Designing a minibinder against a GNAT family acetyltransferase from Anaerofustis

Target sequence: MKKYIAVNGDLGIRRLNDTDEELLMLGKWRDDERVSKYYGGRDKDNSLSALKEKYLDRIHGKSLIKPCIIEYLHKPSGYIQYYEFDEKKYKDHDLTAYNNAYGIDIFIAPDAGHSKGLGSKSLKLMCSYLFNTLNADIIEICPRSVNERAVRAYEKAGFKPYKRLKKGEFFEGEWFEEIVMIMTK

Starting binder sequence: SAKEAIMRRLDRSLDGGEKVEDMTPEDVLALADELAQLAEDARANGEISENLFKSIMQLVEEIREAARANTPDSPEEVEDALKGILRLIEKWQR

Modelled complex:
Amino acid sequence: MKKYIAVNGDLGIRRLNDTDEELLMLGKWRDDERVSKYYGGRDKDNSLSALKEKYLDRIHGKSLIKPCIIEYLHKPSGYIQYYEFDEKKYKDHDLTAYNNAYGIDIFIAPDAGHSKGLGSKSLKLMCSYLFNTLNADIIEICPRSVNERAVRAYEKAGFKPYKRLKKGEFFEGEWFEEIVMIMTK
Amino acid sequence: SAKEAIMRRLDRSLDGGEKVEDMTPEDVLALADELAQLAEDARANGEISENLFKSIMQLVEEIREAARANTPDSPEEVEDALKGILRLIEKWQR
Repeated sequence: MKKYIAVNGDLGIRRLNDTDEELLMLGKWRDDERVSKYYGGRDKDNSLSALKEKYLDRIHGKSLIKPCIIEYLHKPSGYIQYYEFDEKKYKDHDLTAYNNAYGIDIFIAPDAGHSKGLGSKSLKLMCSYLFNTLNADIIEICPRSVNERAVRAYEKAGFKPYKRLKKGEFFEGEWFEEIVMIMTK
Repeated sequence: SAKEAIMRRLDRSLDGGEKVEDMTPEDVLALADELAQLAEDARANGEISENLFKSIMQLVEEIREAARANTPDSPEEVEDALKGILRLIEKWQR
């Protein structure tokens, strides 16, 4: 398995490639309302030039954010990124007791969302990689509390509610509570 | 850039020595005006989208309302809105 950073059966996670084809695929996913409704907002510029500006430094290791592609049966099926915490995030989320924390952002491709448990299985696979290869001592994911489907999927993956951020996100003119959900080794 | 100037101004009030708790209502209104001007500059320069600009300006107005109301909850409301602007820009960049 030459290209995957983590594999479990038919599920693999690999780095995002810097090819135009890959970035256009990502842009197409990000433009779909089923994705932009919850991830990044509806006003993103997903042109190829804007995606290069946004993603090339991440792809080439010049960012704390590491972009990856979820593949199911060798077909690109979602986006997952992990990132190291800075000192501000440790303080803001009350996680200063930990030394090697990572965060995750994930979405499933619009047409792949019917695969049962793809989100939670991909999170389990990513978390295994972070704990075992990167020696993470805690992993977090922060959904809006009103996104009950995401919260249930994250609980199924092994995340537990830790802290509520009452005004966690301002989105489309409204304040939303976020749940800091965590997993320890 | 004007976007970077917004981020630096927010850092001074959130993590630096210019904390909201030490500001008068007039200081907070001046901060709101500074953020509004920087956001207008960032939009005019093409550094942020029109929708991000509108969201930032909604939070600037929340800051102004909290300063004008000047209640015991106002410092927290201002700080929440400042954090909201920071998170909007960070998530827009992600």

All structures and outcomes described here are computed predictions, not laboratory measurements.

1. The first candidate carries Arg94→Gln at the binder's C-terminus, and it ranks worse than the starting design. Arg94 rests against target Ile65, and its backbone hydrogen-bonds to target Lys54 and Arg58. It also lies near target Lys89, so removing its positive charge might seem helpful. The glutamine variant has no reliably predicted pose, however, and we can only infer that the longer arginine contributes more than the repulsion costs. The starting design remains the running best.

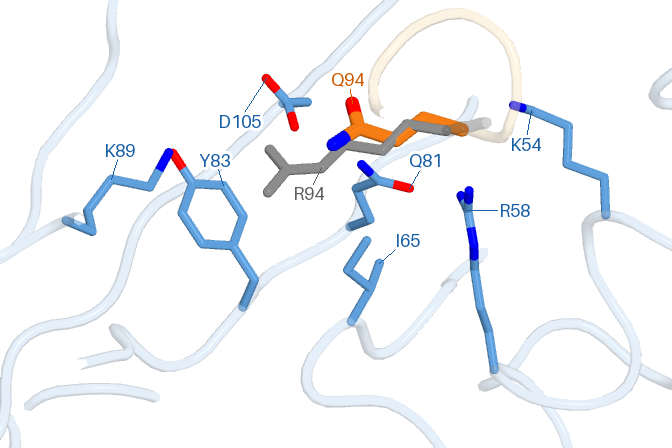
Arg94→Gln, with the old side chain in gray, the new one in orange, and target residues including Lys54, Arg58, Ile65 and Lys89 in blue. Only one of the repeated predictions is pictured each time, with dashes for its possible hydrogen bonds; some don't hold up in repeat predictions, and the text doesn't count them.

2. Arg9→Glu in helix 1 is paired with Lys91→Asn in helix 4, and computed binding goes down. Binder Arg9 has no persistent contact with the target, whereas binder Lys91 forms salt bridges with target Glu169 and Glu178. Asparagine is short and neutral and cannot replace that charge pairing. This is a plausible cause, but the new complex is too uncertain to inspect, and the charge reversal at position 9 may also matter. Neither mutation is kept.

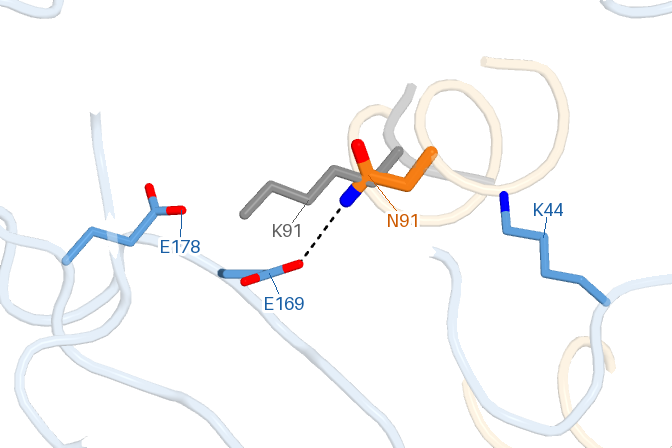
Lys91→Asn, shown with target Lys44, Glu169 and Glu178.

3. With Asn51→Tyr in helix 3, the modelled interaction gets much stronger. The asparagine lies against Asp43 in a target loop. Tyrosine keeps that contact and also reaches target Glu172 in another loop, touching it and hydrogen-bonding to its backbone. A large ring tipped with a hydroxyl seems well suited to spanning the two loops. Salt bridges also appear elsewhere, from binder Asp11 to target Lys88 and from binder Arg87 to target Asp92, suggesting that the whole binder seats better. This candidate becomes the running best.

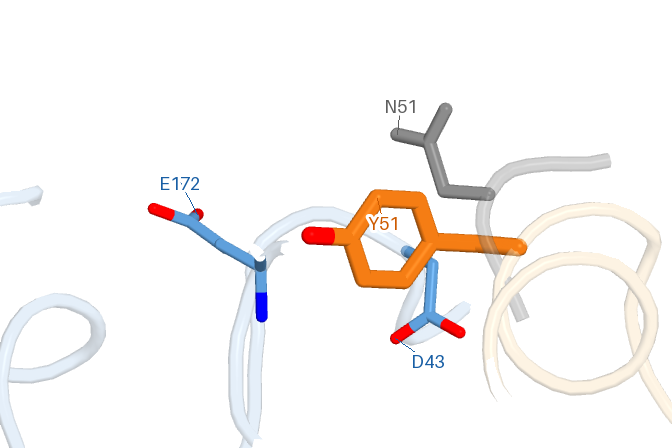
Asn51→Tyr, shown with target Asp43 and Glu172.

4. Ser55→Glu in helix 3 and Leu86→Val in helix 4 together come out far behind in the prediction. In the running best, Ser55 sits against target Phe170 and Leu86 against target Lys88. Glutamate would put a larger, charged group beside an aromatic ring, while valine has less reach than leucine and is less comfortable in a helix. Either could do harm, and there is no trustworthy pose to examine. Both are dropped.

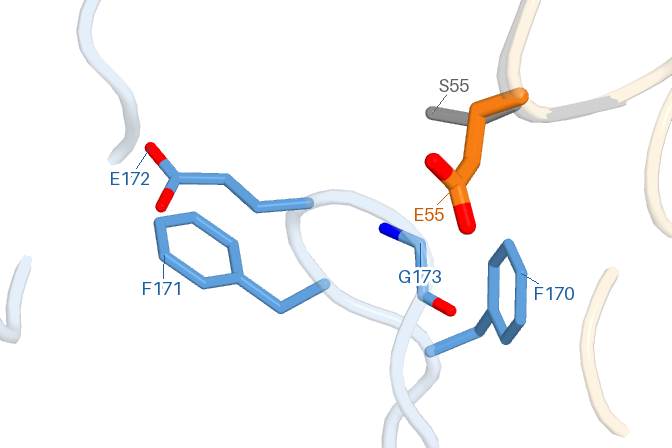
Ser55→Glu, with the variant laid onto the earlier design's pose beside target Phe170, Phe171, Glu172 and Gly173.

5. A candidate combining Ser55→Trp with Lys91→Tyr ranks far worse than the running best. Tryptophan could in principle stack with target Phe170, but it may be too bulky for the space serine occupies. Tyrosine at binder position 91 gives up the positive charge that suits target Glu169 and Glu178. The binder's placement is uncertain, so both explanations are inferences, and neither mutation is carried forward.

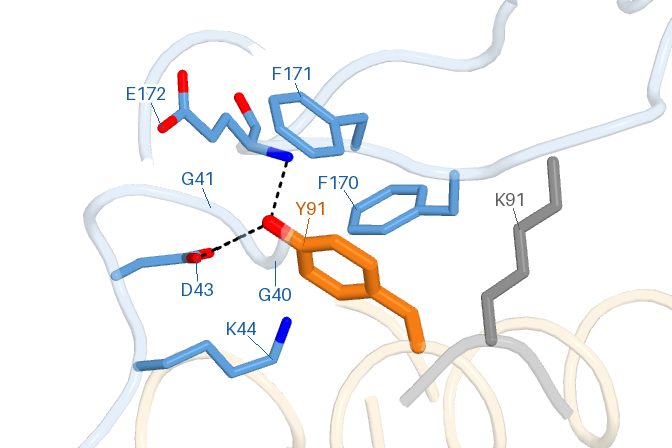
Lys91→Tyr, shown with target residues including Asp43, Lys44, Phe170 and Glu172.

6. Next come Asp11→Tyr in helix 1 and Arg87→Tyr in helix 4, and computed binding goes down sharply. Before the change, Asp11 pairs with target Lys88, while Arg87 pairs with target Asp92 and hydrogen-bonds to the backbone of target Lys167. Afterwards the binder adopts a different pose, with Tyr11 only grazing Lys88 and Tyr87 lying against target Glu169, Phe170 and Trp175. The charge pairs probably help set the binder's orientation, and the new aromatic contacts do not appear to compensate. The running best stands.

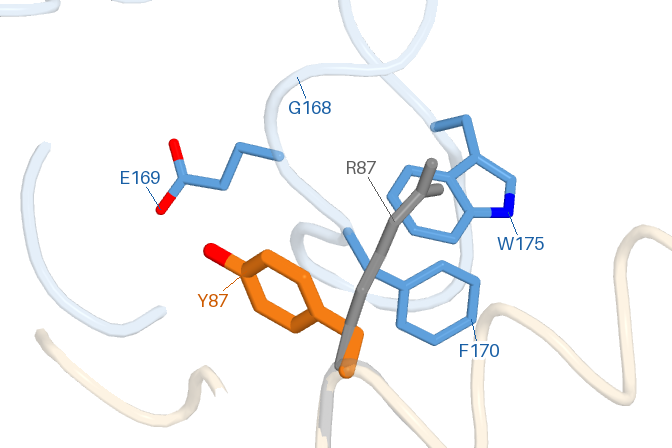
Arg87→Tyr, with the old binder laid onto the new pose beside target Gly168, Glu169, Phe170 and Trp175.

7. When Leu86→Glu is made alone, the modelled interaction gets weaker. Locally the exchange looks attractive, since glutamate keeps leucine's contact with target Lys88 and adds a salt bridge to it. But it also sits close to the negative target Asp92, and the bridges from binder Asp11 to Lys88 and from binder Arg87 to Asp92 disappear. In this design, the new charge seems to disturb an existing network more than it adds to it. The candidate is set aside.

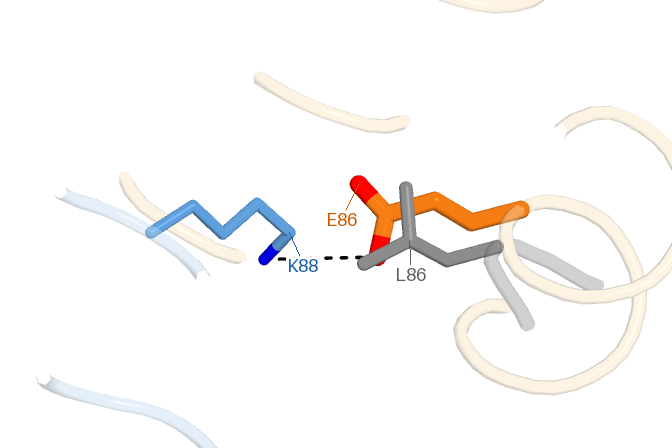
Leu86→Glu, shown with target Lys88.

8. Leu88→Gly and Trp92→Glu, both in helix 4, come out ahead in the prediction. Binder Leu88 leans on target Phe170, whereas the glycine only brushes target Trp175. Binder Trp92 makes a backbone hydrogen bond to target Lys54, whereas the glutamate has no lasting contact. The gains lie elsewhere: binder Tyr51 now sits against target Lys44 and Phe170 and hydrogen-bonds to the Phe170 backbone. Meanwhile Tyr51 leaves target Asp43, binder Leu59 leaves Phe170, and binder Glu62 loses its hydrogen bond to Trp175. Glycine usually destabilizes a helix, but removing bulk here may let helix 3 settle differently. Neither mutation can be credited alone, and both enter the new running best.

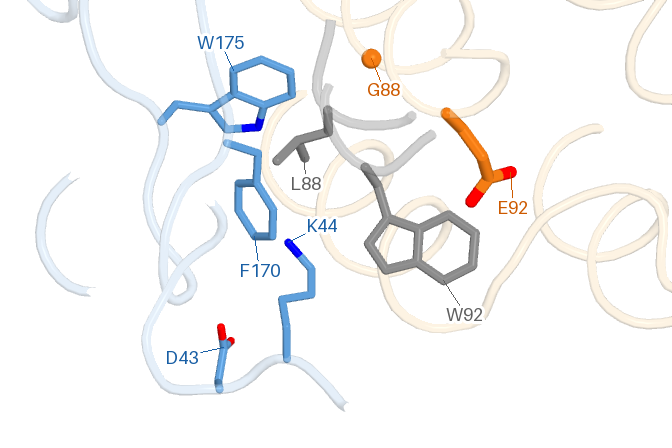
Leu88→Gly and Trp92→Glu, shown with target Asp43, Lys44, Phe170 and Trp175.

9. With Tyr51→Arg and Leu59→Ala in helix 3, the candidate ranks worse. Arginine forms a salt bridge with target Asp43 and a hydrogen bond to the backbone of target Gly40, but it gives up tyrosine's hold on Phe170 and brings positive charge near target Lys44. Alanine loses leucine's contacts with target Lys167 and Trp175. Hydrogen bonds from binder Ser55 to Trp175 and from binder Gln58 to target Gly173 also vanish, although binder Asp80 gains a salt bridge to target Lys166. The added charge pairs apparently cannot replace a close fit along helix 3, so Tyr51 and Leu59 stay.

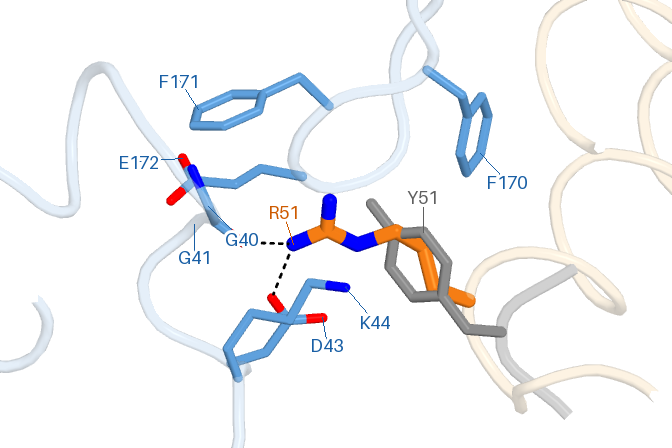
Tyr51→Arg, shown with target residues including Gly40, Asp43, Lys44 and Phe170.

10. Gln93→Leu, at the end of helix 4, leaves computed binding about the same. Neither residue makes a consistent contact with the target in this design, which probably explains why swapping a polar side chain for a hydrophobic one matters so little. The running best keeps Gln93.

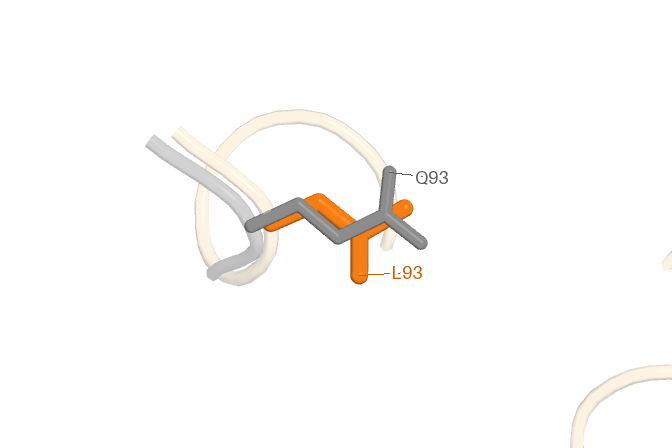
Gln93→Leu, with no target residue near enough to be drawn.

11. The mutation Ile56→Val in helix 3 ranks roughly level with the running best. Neither side chain engages the target steadily, and both are branched and hydrophobic. Some contacts shift elsewhere: binder Glu90 trades its salt bridge with target Lys89 for a place against target Lys88, near the like charge of target Asp86. Binder Asp15 loses a salt bridge to target Lys91, and binder Arg94 a hydrogen bond to target Tyr83. These shifts have little net effect in the prediction, and Ile56 is retained.

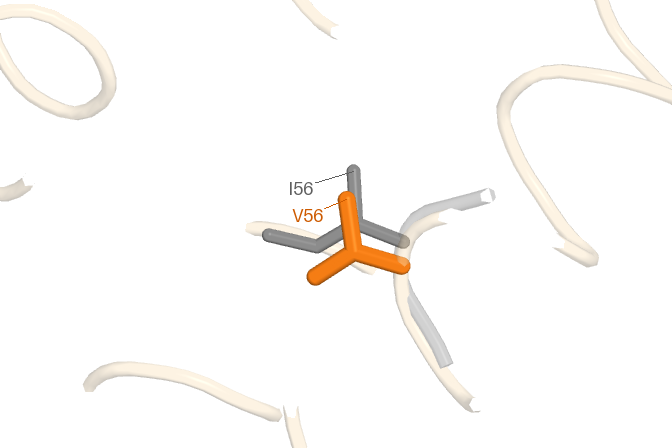
Ile56→Val, with no target residue close enough to appear.

12. Under Leu59→Thr, the modelled interaction gets weaker. Leucine lies against target Lys167 and Trp175, while threonine offers a hydrogen bond to Trp175 instead. Binder Ser55 also loses its packing and backbone hydrogen bond with Trp175, and binder Asp80 switches from packing against target Lys166 to a salt bridge with it. Similar changes accompany alanine in candidate 9, which suggests that position 59 needs enough hydrophobic bulk to cover the tryptophan ring and the lysine's carbon chain. Leucine stays.

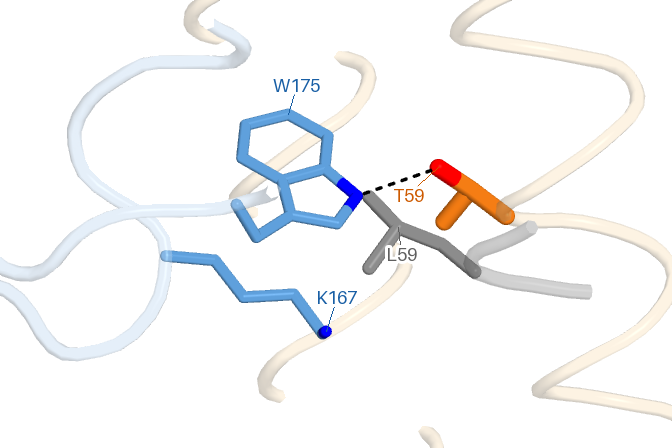
Leu59→Thr, shown with target Lys167 and Trp175.

13. Lys54→Glu in helix 3 is combined with Leu86→Glu in helix 4, and computed binding goes up. Binder Lys54 hardly reaches target Phe170, whereas Glu54 rests against it. Leu86 by now has only a glancing contact with target Lys88, and Glu86 forms a salt bridge there. Binder Glu90 loses its bridge to target Lys89, and binder Arg94 its contacts with target Tyr83. Recall that Leu86→Glu alone ranks worse in candidate 7. This time the bridges made by binder Asp11 and Arg87 survive, so the altered interface may accommodate Glu86 better, or Glu54 may supply the gain. The pair is carried into the new running best.

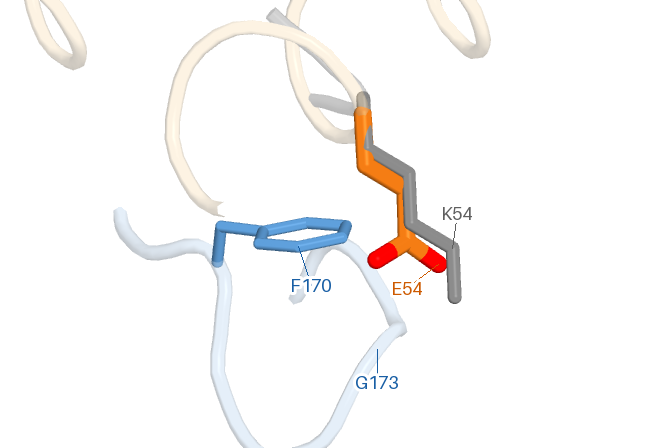
Lys54→Glu, shown with target Phe170 and Gly173.

14. Ala81→Lys in helix 4 comes out far behind in the prediction. The alanine just skims target Lys167. A lysine here would bring both bulk and positive charge toward that positive residue, so crowding or repulsion is a reasonable guess, though the prediction yields no dependable arrangement to check it against. Ala81 is kept.

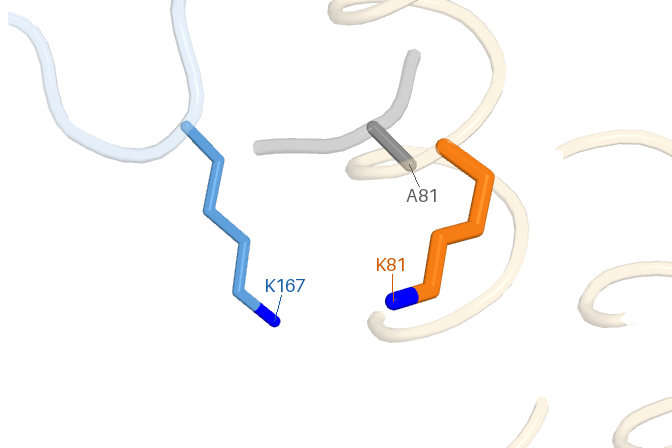
Ala81→Lys, shown with target Lys167.

15. With Gln58→Glu in helix 3, the candidate ranks far worse. Glutamine lies against target Phe170 and hydrogen-bonds to the backbone of target Gly173. Glutamate has nearly the same shape, but its charged side chain cannot donate a hydrogen bond and is costly to shield from water. The variant cannot be placed with confidence, so the importance of the neutral amide remains an inference. The running best is unchanged.

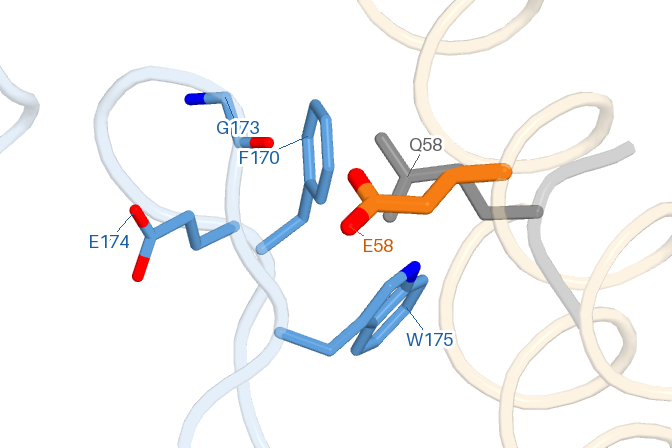
Gln58→Glu, shown with target Phe170, Gly173, Glu174 and Trp175.

The best design overall is candidate 13, which carries Asn51→Tyr, Lys54→Glu, Leu86→Glu, Leu88→Gly and Trp92→Glu. It ranks far better than the starting design, and its interface is predicted with confidence.

Final binder sequence: SAKEAIMRRLDRSLDGGEKVEDMTPEDVLALADELAQLAEDARANGEISEYLFESIMQLVEEIREAARANTPDSPEEVEDALKGIERGIEKEQR

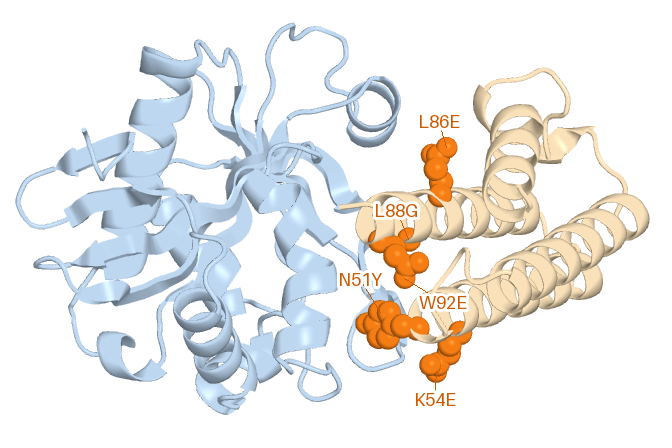
The whole final complex, with the target in pale blue, the binder in pale orange, and the side chains that differ from the start as orange spheres.

The predictions favor a binder whose helix 3 fits closely against target Phe170 and Trp175. The clearest preferences, each supported by a single mutation, are tyrosine at binder position 51 for packing and hydrogen bonding, a neutral amide at 58, and a hydrophobic side chain of leucine's size at 59. Paired mutations give less certain support to a small residue at 55, glutamate at 54, and reduced bulk at 88 and 92.

Around this patch, the favored design matches the target's charges. Binder Asp11 and Glu86 pair with target Lys88, binder Glu62 with target Lys167, binder Arg87 with target Asp92, and binder Lys91 with target Glu178, although Glu86 shows no benefit when tested alone. Arginine is also preferred to glutamine at binder position 94, beside target Ile65. The predictions argue against lysine at 81, glutamate at 58 and shorter side chains at 59, and more tentatively against bulk or charge at 55 and removing the charges at 11, 87 and 91. They tend to favor an added salt bridge or hydrogen bond only when the central packing and the main charge pairs survive it.